The surface this binder covers is a patch of helices and adjoining loops, where charged and polar side chains lie among greasy ones and several glycines. It belongs to a helix-turn-helix domain-containing protein from Pseudomonadota, and the binder is a nanobody. Every structure and every effect on binding described here is predicted by computation, not measured.

The target sequence: MKIRLHRPEDLGPLVRATRKQQGMRQDYAAEGIGVSENFLAKVERGGGTVQWEKLFTVLTELGLHVVIDVPDAVMASVESKTGTKLRRRQPYKSRTHGIDT

The starting nanobody: QVQLQESGGGLVQAGGSLRLSCAASGTISSILRSGWYRQAPGKEREFVATIFLSGRIAYADSVKGRFTISRDNAKNTVYLQMNSLKPEDTAVYYCAVLMIDRGEIAYVKYYWGQGTQVTVSS

The two are predicted to dock like this:
């Protein structure tokens, strides 16, 4: 299911619920993901100042996928400047679409 | 659907070793996580060990240094080498695999084995 995110507080509870549904204590999850327990706790509380790369590592390892809905004009501009079309990496990996702000 | 078949359980003396195996079969797509949980009589199921997508491994504190998890992706099989076994390791051991089910549909699902009994006598 896809959800609209407006603030870090919308994401934090989803991360926590996902980890708990997967039967993992926070410390074990942090170790396996490769972040500190304090970092994972901050993400789960919806902390607004987190390292971007570590956040995406947490999301990926929990199986949470981020999709950005990009206006067609922006996509065309990026492809024109680079000479390369942006691509999905696998069949379910759609074009990046839709984070609601 | 995915089916998990566990093997390698049994009765062993304290200080002994066992190796559990869990083979996955059926429609297998991307495996996000493979691991082991256990449930002792009268207790809730608890985490033992798992291998994450990145290849990083997490162990429960109670088994760290004694148990080793590994996997063979070509065989869709995860293993648990259990050394220096203690009576408190007595439990039903469950294989669990978290995967993105059906490559055309991006959702995450846990698959569980039926369990294998491990009994450690003092």
């Amino acid at each position: 299911m896809k959800i609209r995110l407006h603030r870090p507080e919308d994401l934090g509870p989803l991360v926590r619920a996902t980890r708990k549904q997967q039967g993992m204590r926070q410390d074990y999850a942090a170790e396996g993901i490769g972040v500190s327990e304090n970092f994972l706790a901050k993400v789960e509380r919806g902390g607004g100042t987190v390292q971007w790369e570590k956040l995406f590592t947490v999301l990926t390892e929990l199986g949470l996928h981020v999709v950005i809905d990009v206006p067609d004009a922006v996509m065309a501009s990026v492809e024109s400047k680079t000479g390369t079309k942006l691509r999905r990496r696998q069949p379910y990996k759609s074009r990046t679409h839709g984070i609601d702000t | 659907q995915v089916q998990l078949q566990e093997s390698g359980g049994g009765l062993v003396q304290a200080g002994g070793s066992l190796r559990l195996s869990c083979a996955a079969s059926g429609t297998i797509s991307s495996i996000l996580r493979s691991g082991w949980y256990r449930q002792a009589p009268g207790k809730e199921r608890e985490f033992v060990a798992t291998i994450f997508l990145s290849g990083r491994i997490a162990y429960a504190d109670s088994v760290k240094g004694r148990f080793t998890i590994s996997r063979d992706n070509a065989k869709n099989t995860v293993y648990l080498q259990m050394n220096s076994l203690k009576p408190e390791d007595t439990a039903v051991y469950y294989c669990a695999v978290l995967m993105i089910d059906r490559g055309e549909i991006a959702y995450v699902k846990y698959y569980w084995g039926q369990g294998t009994q491990v009994t450690v006598s003092s």

Residues are numbered sequentially along each chain, without an antibody numbering scheme. Mutations are always in the binder, whose three variable loops are CDR1, CDR2 and CDR3. Each design is built on, and compared with, the baseline, meaning the best design so far.

## Design 1: across the loops

Do leucine 32 to lysine, phenylalanine 52 to valine, arginine 56 to leucine and alanine 106 to leucine together hurt or help predicted binding? They hurt badly, and the baseline stays.

In the baseline's CDR2, Phe52 rests against the target's Met24, Gly32, Ile33 and Glu61, while Arg56 covers its Gly32 and Gly34. Leu32 in CDR1 only grazes the target, and Ala106 in CDR3 makes no lasting contact. The variant cannot be placed reliably. Shrinking the CDR2 side chains is a plausible cause, though no mutation is isolated.

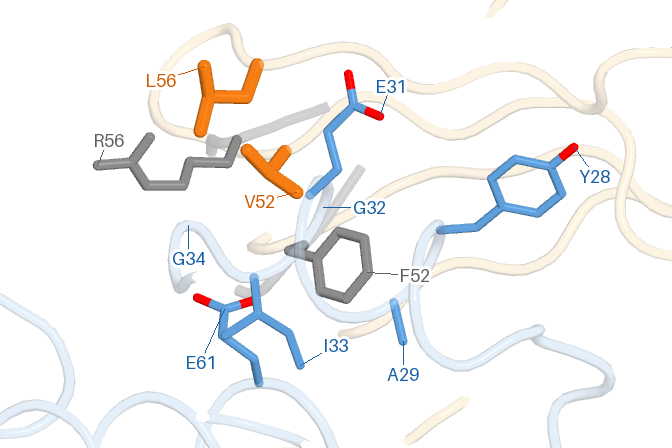
Phenylalanine 52 to valine and arginine 56 to leucine near the target's Gly32, Ile33 and Glu61, with old side chains gray, new ones orange and target residues blue. Only one of the repeated predictions is pictured each time, with dashes for its possible hydrogen bonds; the text goes by what most predictions agree on, which may be fewer bonds.

## Design 2: CDR2 and position 110

Would leucine 53 to isoleucine, serine 54 to tryptophan, arginine 56 to glycine and tyrosine 110 to leucine improve our hit? No, the prediction is a severe setback.

The baseline's Leu53 and Ser54 hydrogen-bond through their backbones to the target's Glu61, and Tyr110 in CDR3 bonds to the backbone of the target's Gln22. Again no trustworthy complex emerges. Crowding from tryptophan, the missing arginine or the lost tyrosine hydroxyl could each contribute.

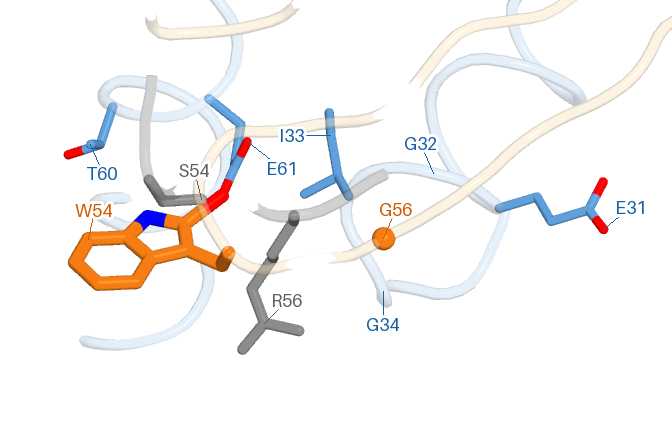
Serine 54 to tryptophan and arginine 56 to glycine beside the target's Gly32, Gly34 and Glu61.

## Design 3: position 108

In what direction, if any, would valine 108 to serine move predicted binding? Upward, and this becomes the baseline.

Val108 in CDR3 simply leans on the target's Gly63. Serine keeps that contact, adds a hydrogen bond to the glycine's backbone and bonds through its own backbone to the target's His65. The binder shifts, bringing its Tyr37 against the target's Gln22 and its Glu104 against the target's Gln90. Glycine leaves its backbone accessible, so a small hydroxyl probably suits this spot better than a hydrocarbon.

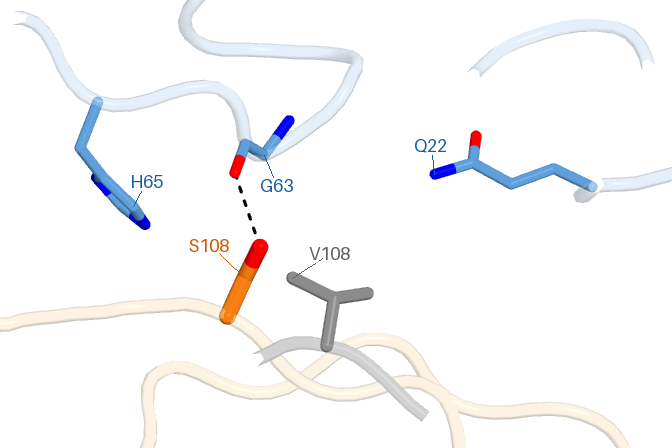
Valine 108 to serine with the target's Gln22, Gly63 and His65.

## Design 4: positions 104 and 107

Is the variant with glutamate 104 to asparagine and tyrosine 107 to threonine predicted to bind more strongly? No, it appears comparable, so the baseline stands.

In CDR3, Asn104 gives up the glutamate's contact with the target's Gln90, and Thr107 brushes the target's His65 just as tyrosine does. Neither original side chain seems to contribute much here.

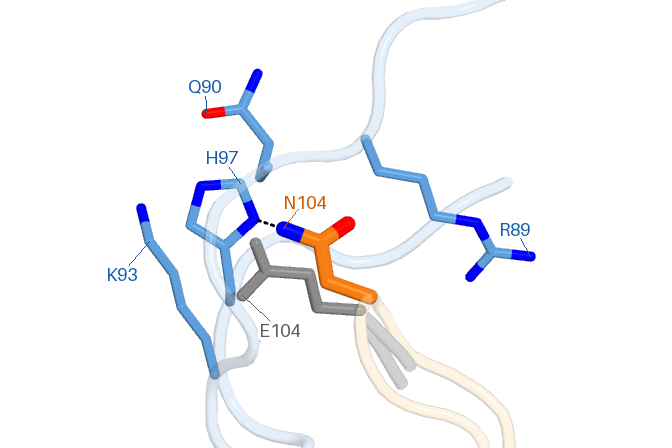
Glutamate 104 to asparagine near the target's Arg89 and Gln90.

## Design 5: position 56

Does the arginine 56 to histidine variant retain less predicted affinity than the baseline? Yes, it retains less, and is set aside.

Arginine lies across the target's Gly32 and Gly34. Histidine hydrogen-bonds to both backbones but nestles only against Gly32. Arginine's long reach and broad, flat, charged tip may be worth more on this surface than the new bonds.

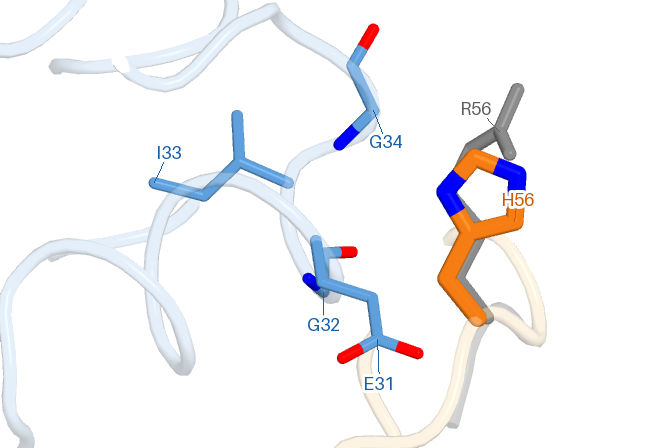
Arginine 56 to histidine beside the target's Gly32 and Gly34.

## Design 6: positions 33 and 52

Can arginine 33 to asparagine with phenylalanine 52 to serine out-bind the baseline? No, it is predicted to fall far short.

Arg33 in CDR1 hydrogen-bonds to the target's Gln22 and the backbone of its Glu61, while Phe52 covers the greasy patch at the target's Met24 and Ile33. With both shortened, no dependable binding arrangement appears. As in design 1, losing the ring is a suspect, but it is not the only change.

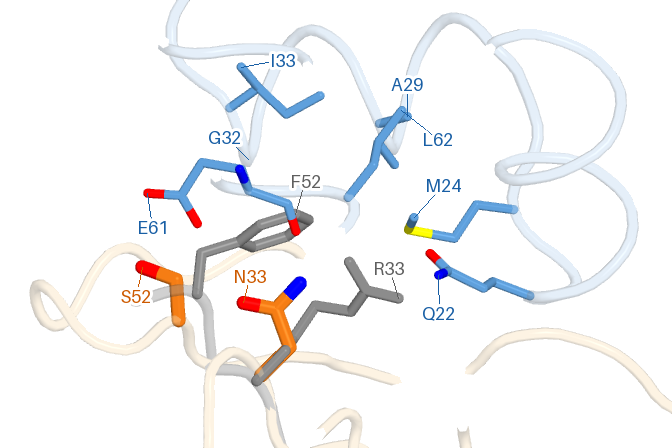
Phenylalanine 52 to serine and arginine 33 to asparagine, laid onto the earlier pose, near the target's Gln22, Met24, Ile33 and Glu61.

## Design 7: positions 33 and 53

Do arginine 33 to histidine and leucine 53 to serine hurt or help? They help predicted binding, and both are carried forward.

His33 keeps the hydrogen bond to the target's Gln22 but drops the one to its Glu61. Ser53 also loses a backbone bond to that glutamate and now merely skims it. These losses do not explain the gain, although they suggest that the bonds to Glu61 are dispensable.

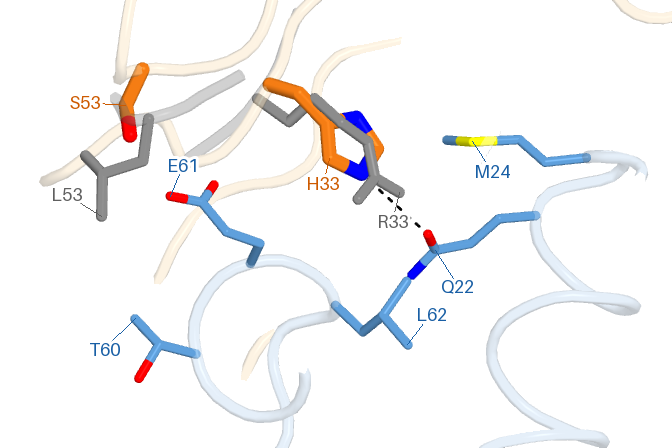
Arginine 33 to histidine and leucine 53 to serine near the target's Gln22 and Glu61.

## Design 8: positions 32 and 57

Would adopting leucine 32 to phenylalanine and isoleucine 57 to methionine improve our hit? No, it is a predicted setback.

Where Leu32 makes only glancing contact, Phe32 presses against the target's Thr60, Gly63 and His65. Met57 in CDR2 stays marginal, brushing the target's Gly32 as well as Glu31. The added contact brings no benefit overall, and the reason for the decline is unclear.

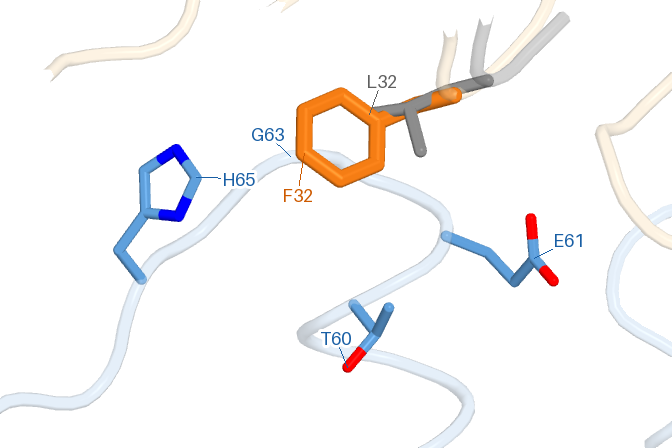
Leucine 32 to phenylalanine with the target's Thr60, Gly63 and His65.

## Design 9: position 52

Which way, if any, would phenylalanine 52 to tryptophan move predicted binding? It stays put, and so does the baseline.

Tryptophan covers the same target residues as phenylalanine: Met24, Gly32, Ile33 and Glu61. Elsewhere, the binder's Ala58 reaches the target's Glu31, while its Ser108 loses hydrogen bonding to the target's His65. The patch apparently accepts either large hydrophobic ring.

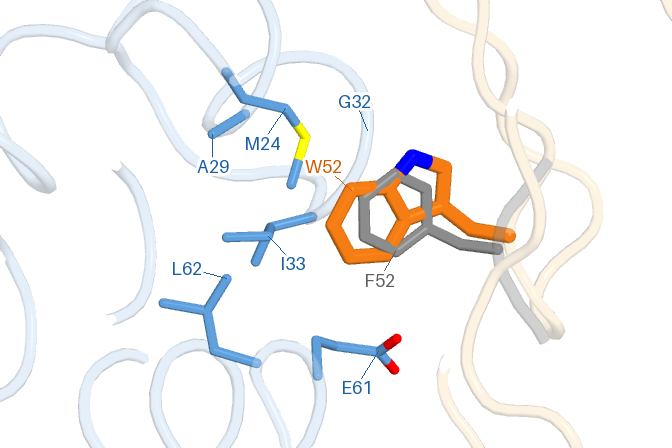
Phenylalanine 52 to tryptophan against the target's Met24, Gly32, Ile33 and Glu61.

## Design 10: position 58

Is the alanine 58 to phenylalanine variant predicted to bind more strongly? No, it appears to bind far more weakly.

Both side chains meet the target's Tyr28 from CDR2. With phenylalanine, however, the binder's framework pulls away: Phe47 leaves the target's Met24, and Ala60 leaves that same tyrosine. The ring probably acts as a wedge in a space too tight for it.

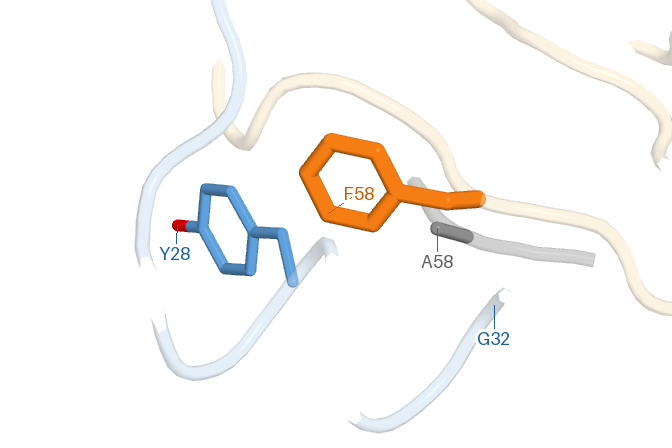
Alanine 58 to phenylalanine beside the target's Tyr28 and Gly32.

## Design 11: CDR2 and CDR3

With phenylalanine 52 to tryptophan, alanine 58 to valine, isoleucine 105 to proline and tyrosine 110 to glutamine, does the binder retain less predicted affinity? No, it holds more, and all four mutations enter the baseline.

Trp52 covers the familiar patch, and Val58 touches the target's Glu31 as well as Tyr28. Pro105 trades contact with the target's Lys2 for a light touch on its Tyr92, while Gln110 stays against its Gln22. As the binder resettles, its Arg56 reaches the target's Ile33, its Leu98 meets Gln22, and its Tyr107 backbone takes over from Ser108 in bonding to the target's His65.

Tryptophan alone is neutral, so the gain presumably needs some of the other mutations. Valine may fill the space that phenylalanine overfills, but it is not tested separately.

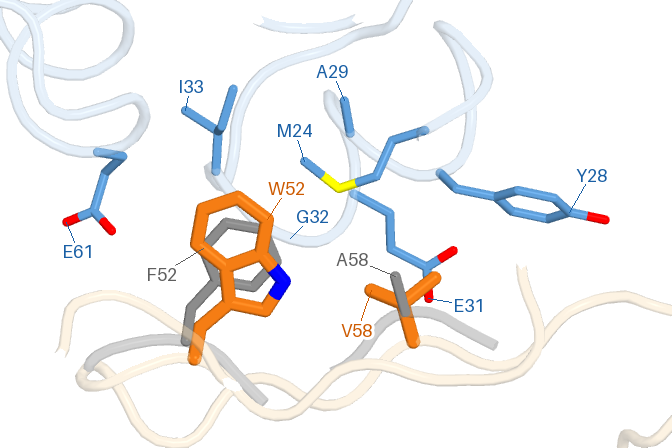
Phenylalanine 52 to tryptophan and alanine 58 to valine with the target's Met24, Tyr28, Glu31 and Ile33.

## Design 12: one or two changes per loop

Can histidine 33 to threonine, serine 54 to glycine, proline 105 to glutamate and alanine 106 to asparagine out-bind the baseline? No, the variant is predicted to fall short.

Thr33 loses the hydrogen bond to the target's Gln22, and Gly54 and Glu105 lose even their faint contacts. Asn106 leaves the target's His65 for the backbone of its Met1. The binder shifts, and despite new contacts, including Ser53 bonding to the target's Glu61, its Leu98 and Tyr107 lose their holds on Gln22 and His65. Loosening those sites may explain the decline.

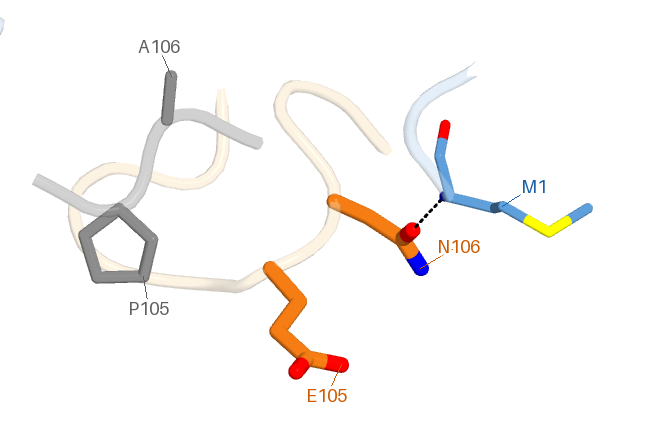
Alanine 106 to asparagine and proline 105 to glutamate near the target's Met1, with the old binder laid onto the new pose.

## Design 13: position 103

Does glycine 103 to aspartate hurt or help predicted binding? Neither, so glycine stays.

Gly103 in CDR3 grazes the target's Arg89, yet aspartate forms no salt bridge or other steady contact. The binder's Ser108 exchanges its bond to the target's Gly63 for one to His65, which Ala106 and Tyr107 release. This loop seems able to rearrange at little cost.

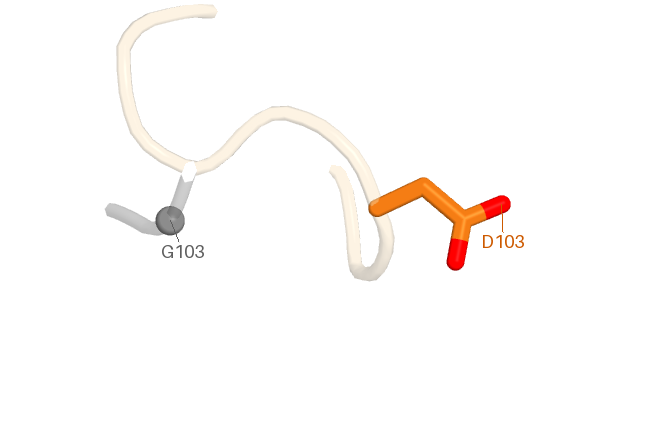
Glycine 103 to aspartate, with the old binder laid onto the new pose and no target residue close enough to draw.

## Design 14: positions 56 and 107

Would switching to arginine 56 to tryptophan plus tyrosine 107 to phenylalanine improve our hit? No, the model predicts a setback.

Trp56 abandons the target's Gly32, Ile33 and Gly34 to lie against its Glu31 and bond to that residue's backbone. Phe107 preserves the backbone bond to the target's His65, making position 56 the likelier cause.

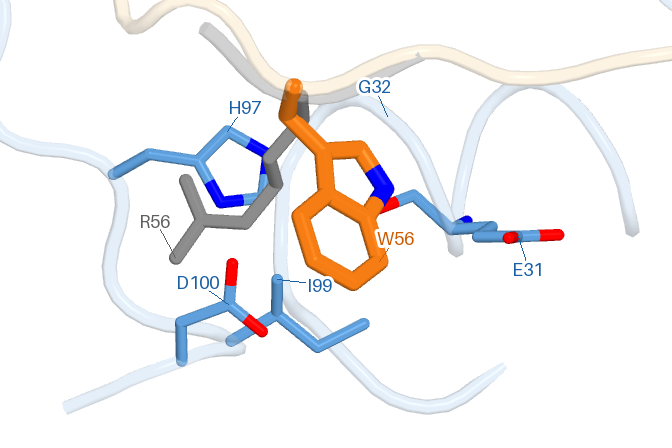
Arginine 56 to tryptophan near the target's Glu31 and Gly32, with the old binder laid onto the new pose.

## Design 15: positions 52 and 56

Where would tryptophan 52 to valine and arginine 56 to lysine move predicted binding? Downward, leaving the baseline in place.

Val52 only brushes the target's Gly32, uncovering the greasy patch. Lys56 keeps the positive charge but, like tryptophan, turns to the target's Glu31. The binder's Leu98 also parts from the target's Gln22 and Leu62. Either mutation could be responsible, since both surrender broad contact.

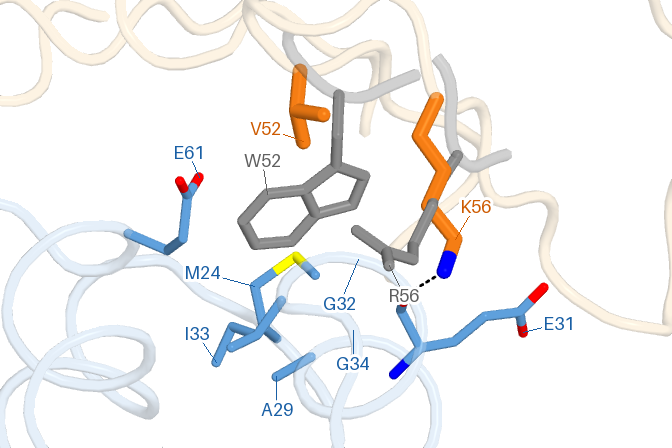
Arginine 56 to lysine and tryptophan 52 to valine near the target's Met24, Glu31, Gly32 and Ile33.

## Design 16: CDR2 with positions 107 and 110

Are tryptophan 52 to tyrosine, serine 53 to arginine, tyrosine 107 to glutamine and glutamine 110 to asparagine predicted to strengthen binding? No, the variant appears to bind more weakly.

Tyr52 keeps only the target's Gly32, perhaps because a hydroxyl sits poorly in the greasy patch. Arg53 makes no stable contact, Gln107 loses the backbone bond to the target's His65, and the shorter Asn110 scarcely reaches its Gln22. The losses are too widespread to blame on one mutation.

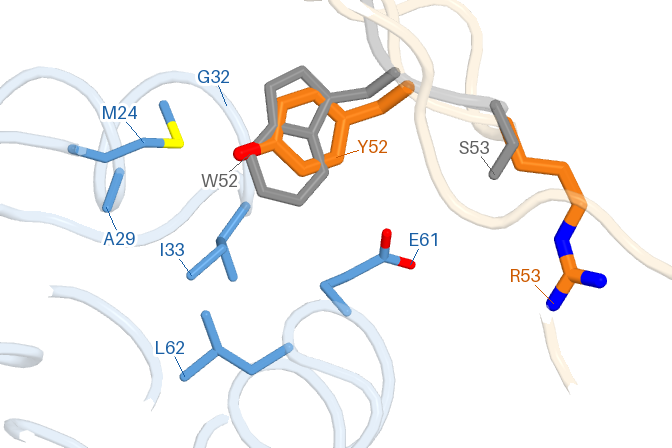
Tryptophan 52 to tyrosine and serine 53 to arginine near the target's Met24, Gly32, Ile33 and Glu61.

## Design 17: position 98

Does the leucine 98 to glutamine variant retain less predicted affinity? Yes, it retains less, and leucine stays.

Leu98 in CDR3 touches the target's Gln22 and Leu62, whereas glutamine keeps only Gln22. The binder shifts, and although its Glu104 gains a salt bridge to the target's Lys2, its framework residues Tyr37, Phe47 and Ala60 all lose contacts. The leucine-to-leucine contact probably helps seat the whole interface.

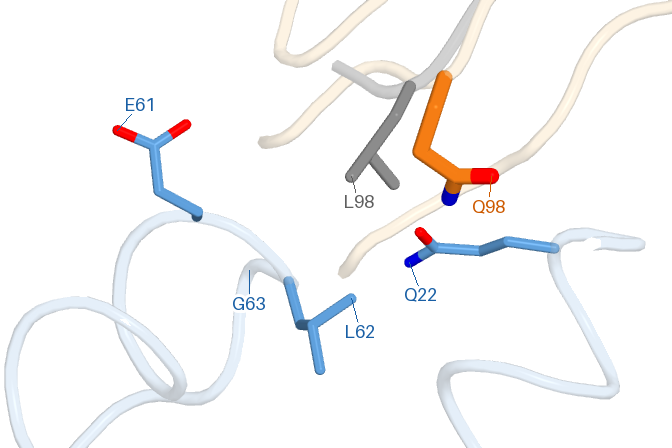
Leucine 98 to glutamine with the target's Gln22 and Leu62.

## What this target wants

The best overall is design 11, which also carries the mutations from designs 3 and 7. It is predicted to bind far better than the starting nanobody, with a confidently modelled interface.

Its sequence: QVQLQESGGGLVQAGGSLRLSCAASGTISSILHSGWYRQAPGKEREFVATIWSSGRIVYADSVKGRFTISRDNAKNTVYLQMNSLKPEDTAVYYCAVLMIDRGEPAYSKQYWGQGTQVTVSS

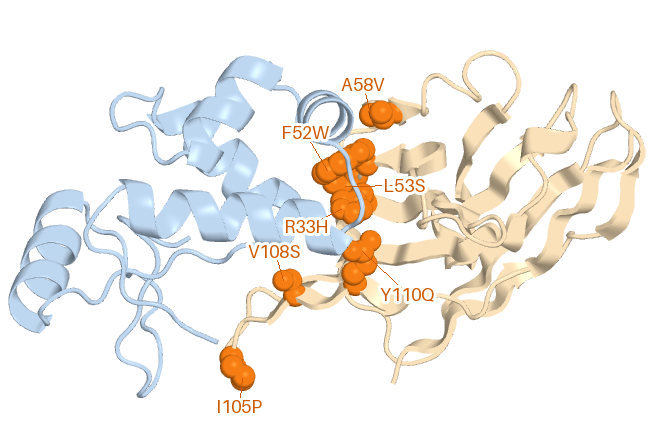
The whole final complex, with the target pale blue, the binder pale orange and side chains that differ from the start as orange spheres.

In CDR2, the predictions favor phenylalanine or tryptophan at 52, over the target's Met24 and Ile33, and arginine at 56, along its Gly32 to Gly34. Position 58 should stay compact, as alanine or valine, letting the framework's Phe47 and Ala60 reach the target's Tyr28.

Around the target's Gln22, they favor hydrogen bonds from the binder's His33 and Tyr37, with Gln110 alongside and hydrophobic Leu98 also reaching the target's Leu62. Serine at 108 suits the backbone of the target's Gly63, while positions 103 and 104 appear more forgiving.

The predictions argue against a bulky ring at 58, a polar replacement at 98 and giving up arginine at 56. Small or hydroxyl-bearing residues at 52 also look unfavorable, though they appear only alongside other mutations. A new hydrogen bond or salt bridge seems a poor trade when it costs close packing across the rest of this surface.